A minibinder against a ParE-like toxin

A lysine on a loop beside a patch of hydrophobic strands was the most distinctive residue of this site, setting a positive charge next to a nonpolar surface. The target was a gammaproteobacterial protein containing a ParE-like toxin domain, from a type II toxin-antitoxin system.

Target sequence: MSGELSEAGIEVYESPVFKKALDMLCDEDVAIIEDEIDIIIANPEIGQQKRGDLSYLRVHKFSLNGQQVLLGYNWQEEKLTLHLLMKISTITPKSVARLI

Starting 93-residue binder: GEEFIRALARVLAERVDLKFTKESLRRLQNAETQDERDDAAFDVAMIIERAIGDDVDQADRLIEVLQAHPEDGEQFLENVRIIKRRIEEEQRQ

This is the structural model for those sequences.
Amino acid sequence: MSGELSEAGIEVYESPVFKKALDMLCDEDVAIIEDEIDIIIANPEIGQQKRGDLSYLRVHKFSLNGQQVLLGYNWQEEKLTLHLLMKISTITPKSVARLI
Amino acid sequence: GEEFIRALARVLAERVDLKFTKESLRRLQNAETQDERDDAAFDVAMIIERAIGDDVDQADRLIEVLQAHPEDGEQFLENVRIIKRRIEEEQRQ
């Protein structure tokens, strides 16, 4: 995984799956993702910390074009690693059937 | 279902804690809300990434399991292929 050094000395790295996810988005959507990354850099604790063996990760949830997106990241000592960008499926909840 | 959990956990257990892996897979299968399902799917995707590391053979074994259980595994298949492609590119230099 390669990284890019930010202007403030913050190193930013992208996992291969994260990078591929960005490559599949249009420029407008990428701009929204980049804005959310800036929000994380300004407040690295904004994402909810994962549990157990994944506790090094946090997840920031936000809306993109009406879909919820999960952005998985790790923040340590001026280093931001962007691990996963996952769009939420529109799958109907299995435990509830609504016939209205 | 249970066959997917058993098959996938067997492959992942070579590199990732078996108990954590099975618990994450059961959370995905038993999720009652979208938030629970999304959190579990995220965890499984990250466990898969850790289990592959730089090992092409491990990625191939995961692809075989995911393809054999398409209803459960399809959401992870592309990520494994992306990781495998990256490993192959790095080995080519």

All structures and outcomes here were computed predictions, and none was tested in the laboratory. At the start, binder helix 3 laid Phe42 and Met46 on the target's strands, while its Asp43 paired with that lysine, target Lys50. Binder helix 2 met the adjoining loop, and helix 5 rested against the target helix around Val17. Each mutant was made from the best binder so far, called the parent sequence, and compared with it.

Arg50→Ser with Ile82→Glu was expected to reduce affinity, and the parent sequence was kept. Serine on helix 3 lost arginine's hydrogen bond to the backbone of target Asp53. On helix 5, glutamate still touched target Lys20 but left Pro16 and Val17, nonpolar residues that probably suited isoleucine better. Either loss could have been responsible.

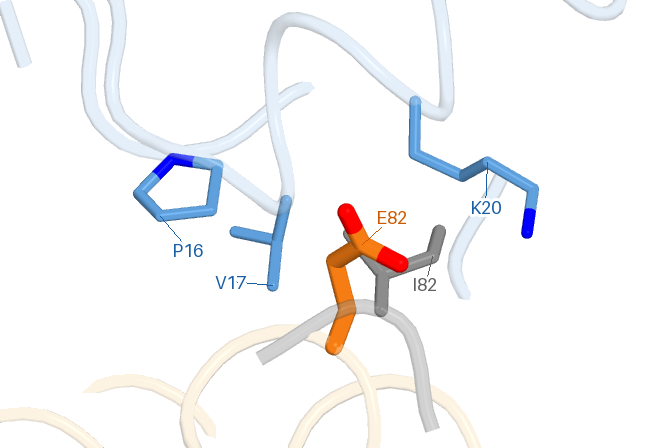
Ile82→Glu, with the old side chain in gray, the new one in orange, and target Pro16, Val17 and Lys20 in blue. Only one of the repeated predictions is pictured each time, with dashes for its possible hydrogen bonds; only those that persist from model to model count as bonds in the text.

Met46→His with Asn79→Met was expected to enhance affinity, and both were carried forward. Histidine stayed against target Leu57 and His83, trading Leu54 and Leu84 for a hydrogen bond to Tyr56. Position 79, on helix 5, moved from target Val17 to Leu99, a plausible partner for a nonpolar methionine. The binder also shifted: its Gln34 and Arg37 bonded to the backbone of Ser95 in the target's C-terminal tail, and its Asp39 switched from target Lys61 to Lys50. Neither substitution could be credited alone.

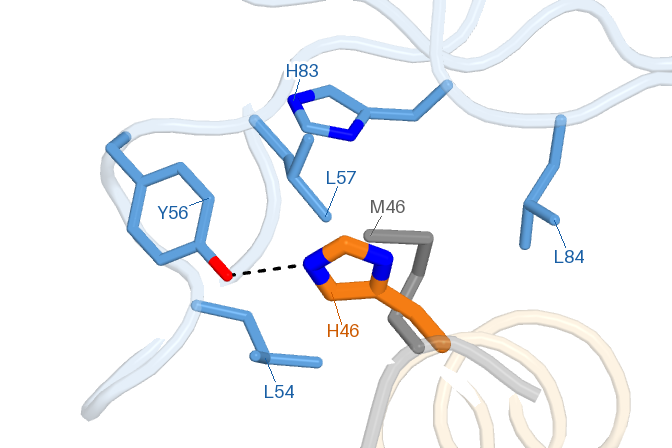
Met46→His among target Leu54, Tyr56, Leu57, His83 and Leu84.

Gln34→Trp with Ile82→Met was expected to reduce affinity greatly, and was discarded. Tryptophan on helix 3 lay against target Thr90, Thr92 and Pro93, which may not have made up for glutamine's bond to the Ser95 backbone. Methionine touched target Leu99, as isoleucine now did, but binder Glu49 lost its hydrogen bond to target Ser15.

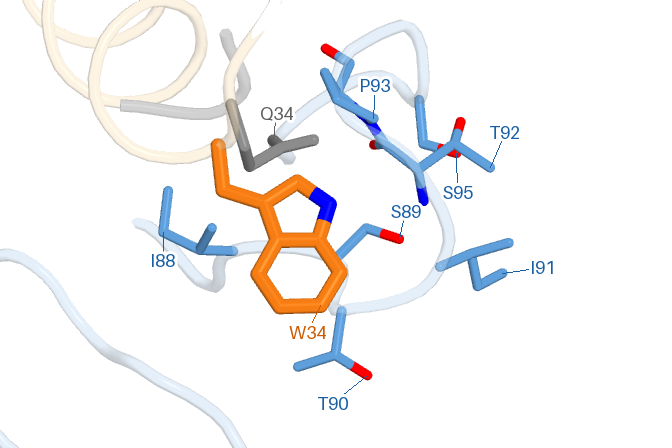
Gln34→Trp beside target Thr90, Thr92, Pro93 and Ser95.

Gly1→Ser with Asp60→Glu left predicted affinity about the same, so the parent sequence stood. Neither the binder's N-terminus nor this helix 4 position made a lasting contact with the target, before or after.

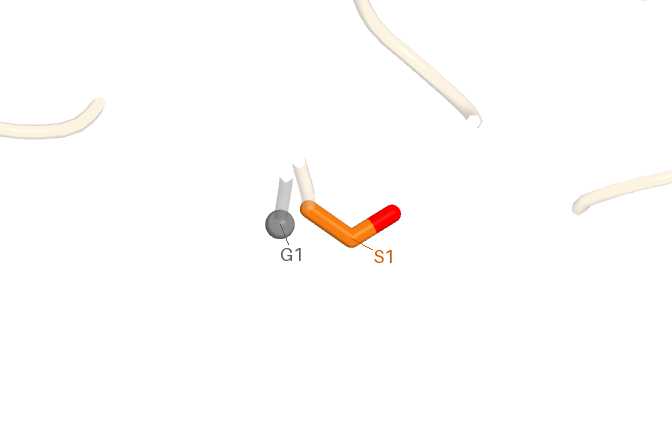
Gly1→Ser, with no target residue near enough to draw.

Phe42→Ile with Ile83→Val was expected to enhance affinity, and this mutant became the parent sequence. Isoleucine retained target Val59, Leu70 and Met86 but gave up the ring's contacts with Lys50, Leu57, Gly72 and Leu84. Valine on helix 5 kept target Val17 and released Leu99. Binder Glu49 gained a hydrogen bond to target His83, and binder Ile87 reached target Pro16. The smaller side chains may together have let the helices settle better.

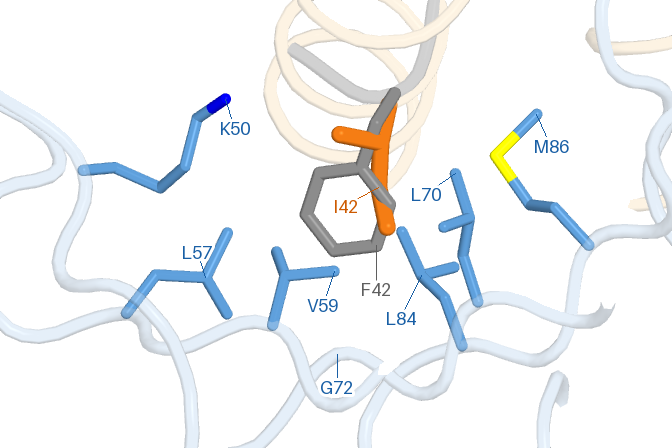
Phe42→Ile against target Val59, Leu70, Met86 and their neighbours.

Gln75→Trp was expected to enhance affinity and was retained. Glutamine on helix 5 had only grazed target Val96, whereas tryptophan lay against Val96 and Arg98 and hydrogen-bonded to the Ala97 backbone. An indole offers both a broad face and an NH donor, which probably suited this stretch of tail. Nearby, binder Arg37 gained contact with target Val96, and binder Glu78 with target Arg98.

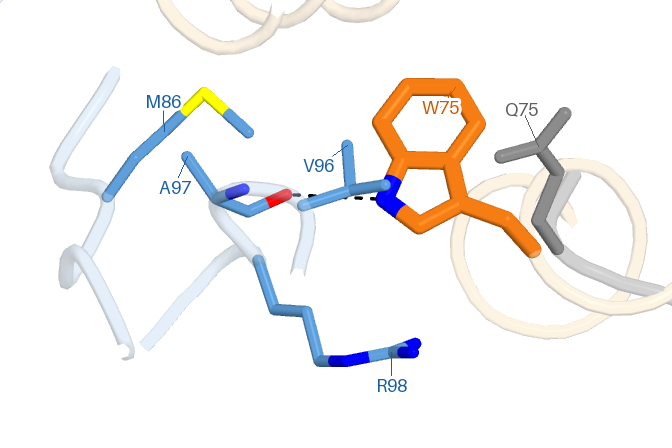
Gln75→Trp beside target Met86, Val96, Ala97 and Arg98.

Arg27→Leu with Gln34→Met was expected to reduce affinity sharply, and neither was kept. Leucine on helix 2 removed a positive charge close to target Arg51 but found no partner. Methionine only brushed target Ile91 and, lacking an amide, lost the bond to the Ser95 backbone. That loss may have outweighed any relief of repulsion, and also the new salt bridges from binder Asp35 and Asp38 to target Lys61.

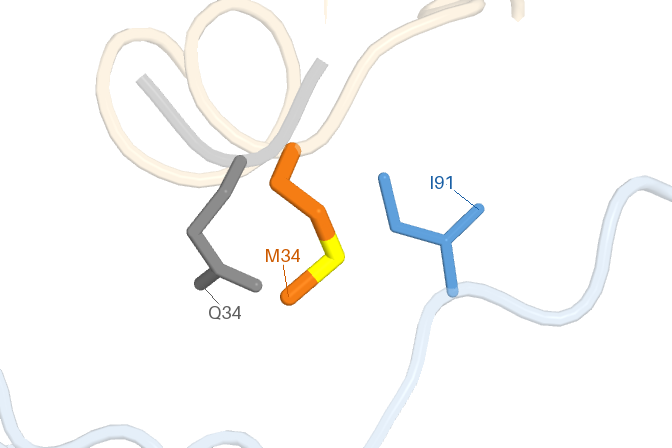
Gln34→Met near target Ile91, with the old binder laid onto the new pose.

Leu28→Asn with Glu78→Tyr was expected to reduce affinity and was set aside. Asparagine on helix 2 lost a marginal contact with target Val96. Tyrosine on helix 5 stayed against target Arg98 and bonded to the Leu99 backbone, but could not preserve glutamate's salt bridge to Arg98. Binder Arg37 and Asp38 also let go of target Val96 and Ala97, suggesting a looser hold on the tail.

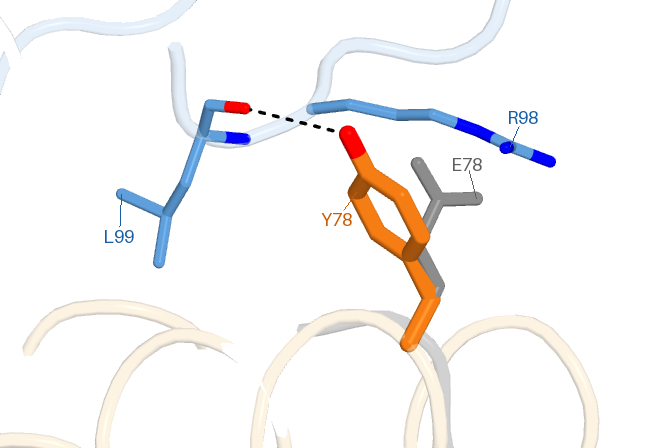
Glu78→Tyr next to target Arg98 and Leu99.

Asp43→Met with Glu78→Ile was expected to reduce affinity greatly, leaving the parent sequence in place. The mutant could not be placed reliably on the target, so its contacts were unknown. The acids had formed salt bridges with target Lys50 and Arg98 respectively, and removing both charges was a plausible cause.

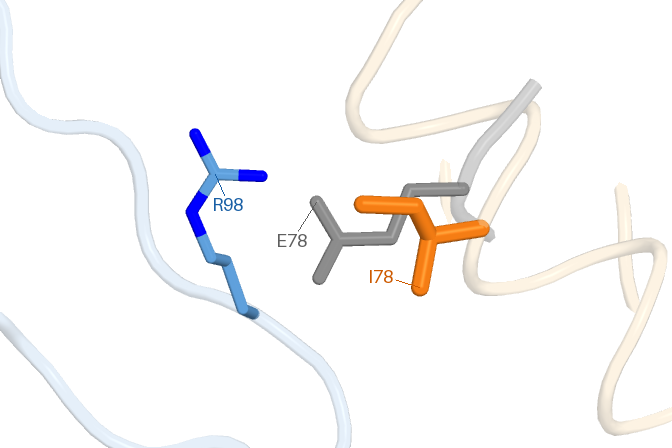
Glu78→Ile near target Arg98, with the mutant laid onto the earlier design's pose.

With Arg50→Met, predicted affinity was essentially unchanged, and the substitution was not adopted. Arginine's hydrogen bond to target Tyr56 gave way to glancing contact with Leu54 and Tyr56, so that bond apparently contributed little in this pose.

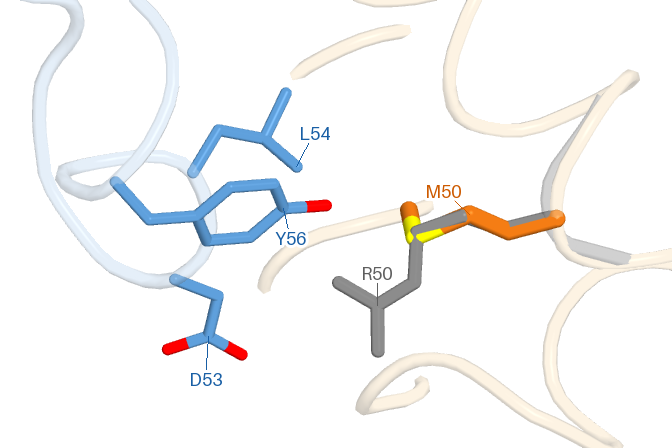
Arg50→Met beside target Asp53, Leu54 and Tyr56.

Ile42→Gln with Met79→Gln was expected to reduce affinity severely, and both were dropped. Binder Gln42 bonded to target Lys50 and kept Leu70, but left Val59 and Met86. Binder Gln79 abandoned target Arg98 and Leu99, touching Ile88 and bonding to Lys87 and Ser89 instead. The pose shifted, and binder Gln34 lost its bond to target Ser95. The new polar contacts seemed a poor exchange for hydrophobic packing.

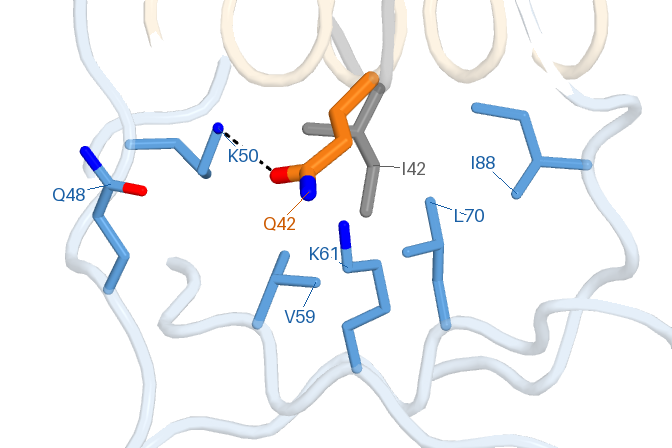
Ile42→Gln near target Lys50, Val59 and Leu70, with the old binder laid onto the new pose.

Gln34→Val with Val83→Leu was expected to reduce affinity greatly and went no further. Valine could not make glutamine's bond to the target Ser95 backbone and had no stable contact. Leucine added target Leu99 to Val17, as isoleucine once had, while binder Met79 lost target Arg98 and binder Glu90 lost its salt bridge to target Lys19. The missing amide, the added bulk or both may have been responsible.

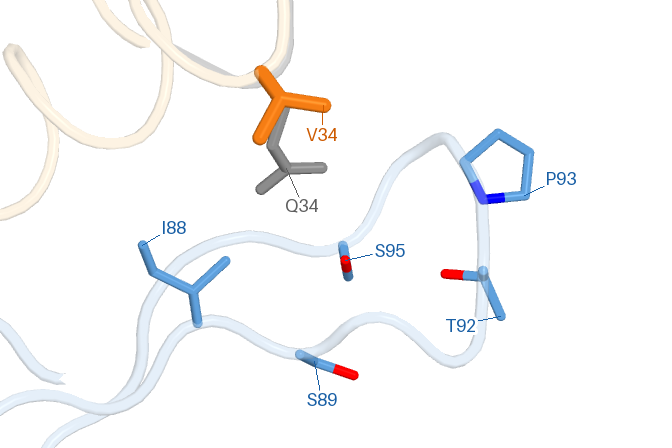
Gln34→Val near target Thr92, Pro93 and Ser95.

Glu90→Asp made no appreciable difference to predicted affinity, so glutamate stayed. The shorter acid on helix 5 still touched target Pro16 and paired with Lys19, suggesting that either length would serve.

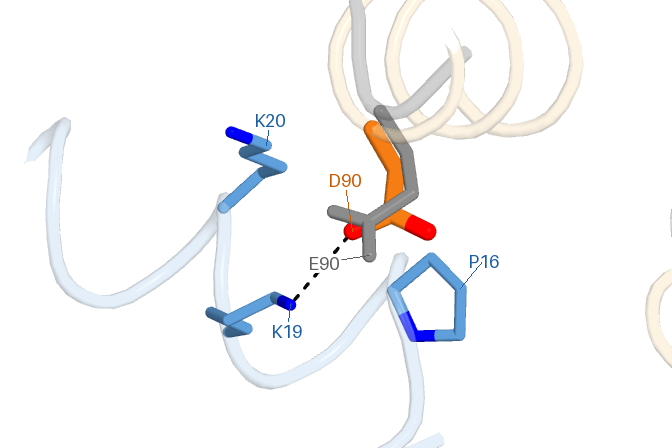
Glu90→Asp beside target Pro16, Lys19 and Lys20.

Gln34→Ser with Arg86→Phe was expected to reduce affinity sharply and was rejected. Serine, though polar, was probably too short to reach the target Ser95 backbone and only skimmed Thr90. On helix 5, arginine had bonded to the backbones of target Val17 and Ile100 while lying along Val17, Lys20 and Ala21. Phenylalanine touched only target Pro16, so this link between the target's helix and tail disappeared.

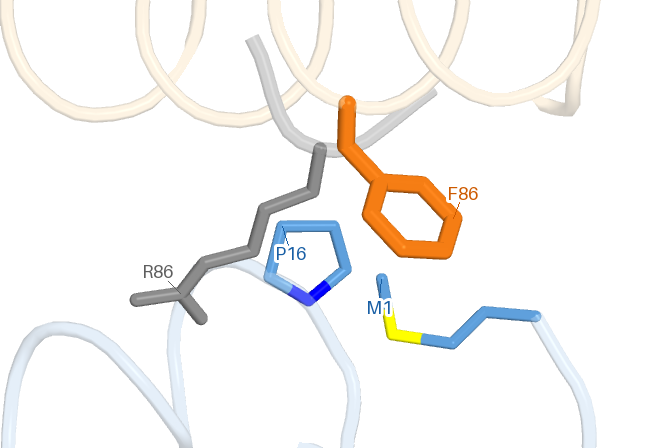
Arg86→Phe near target Met1 and Pro16, with the old binder laid onto the new pose.

Asp43→Phe with Glu90→Ile was expected to reduce affinity greatly, and the parent sequence remained. Phenylalanine rested on target Lys50 and Leu57, and isoleucine on target Pro16 and Lys20, but the salt bridges to Lys50 and Lys19 were gone. Nonpolar contact apparently could not replace charge pairing at one or both positions.

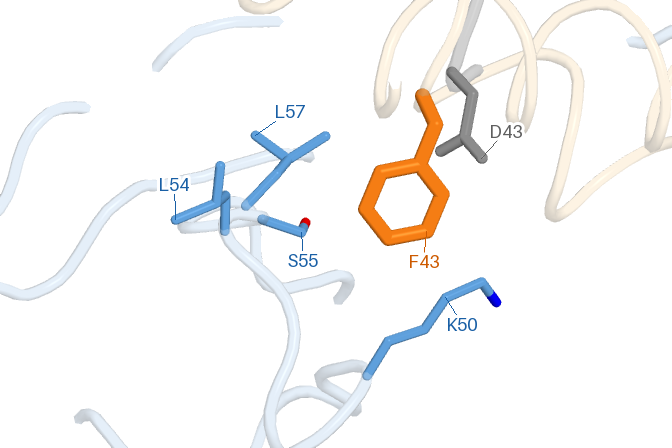
Asp43→Phe among target Lys50, Leu54, Ser55 and Leu57.

Phe20→Arg with Arg37→Trp was expected to reduce affinity severely, and neither was carried forward. Phenylalanine on helix 2 had covered the target loop from Arg51 to Leu54, whereas arginine touched only Asp53. Tryptophan on helix 3 kept target Val96 but lost Lys94 and the bonds to the Pro93 and Ser95 backbones. Contact with both loops had thinned, and either could have explained the result.

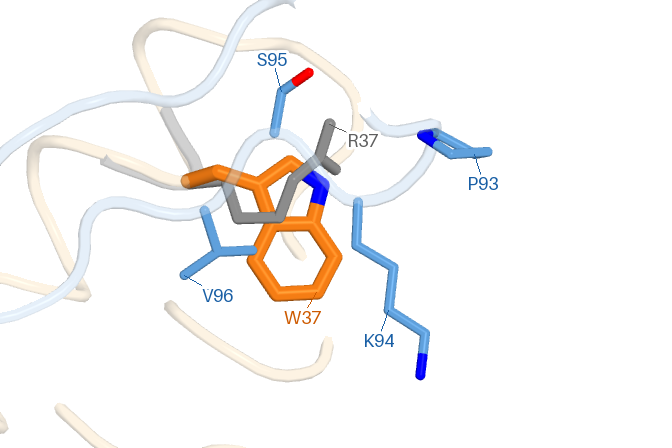
Arg37→Trp beside target Pro93, Lys94, Ser95 and Val96.

The best design overall carried Phe42→Ile, Met46→His, Gln75→Trp, Asn79→Met and Ile83→Val. Together these were expected to enhance affinity greatly over the start, and the interface was predicted with confidence.

Final sequence: GEEFIRALARVLAERVDLKFTKESLRRLQNAETQDERDDAAIDVAHIIERAIGDDVDQADRLIEVLQAHPEDGEWFLEMVRIVKRRIEEEQRQ

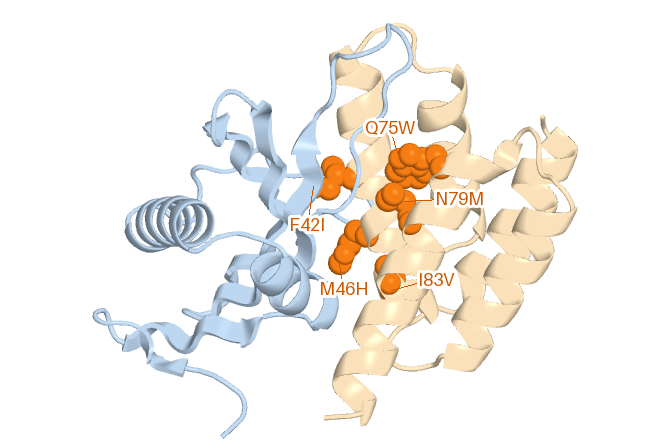
The final complex, with the target in pale blue, the binder in pale orange and side chains that differ from the start as orange spheres.

The predictions favored a binder that covered the target's hydrophobic strands while holding its tail. The clearest single gain was tryptophan at binder position 75, against target Val96 to Arg98. Other preferences were inferred from paired substitutions: a compact hydrophobe at binder position 42, histidine at 46 to bond with target Tyr56, a flexible nonpolar chain at 79 and a small one at 83.

Around these, the predictions favored long hydrogen-bond donors for the target's exposed backbone (binder Gln34, Arg37 and Arg86), an aromatic ring at binder position 20, and acids at 43, 78 and 90 facing target Lys50, Arg98 and Lys19. Every mutant that replaced Gln34 fared far worse, though each carried a second substitution. The changes to avoid were making the hydrophobic positions polar and trading those donors or acids for nonpolar bulk.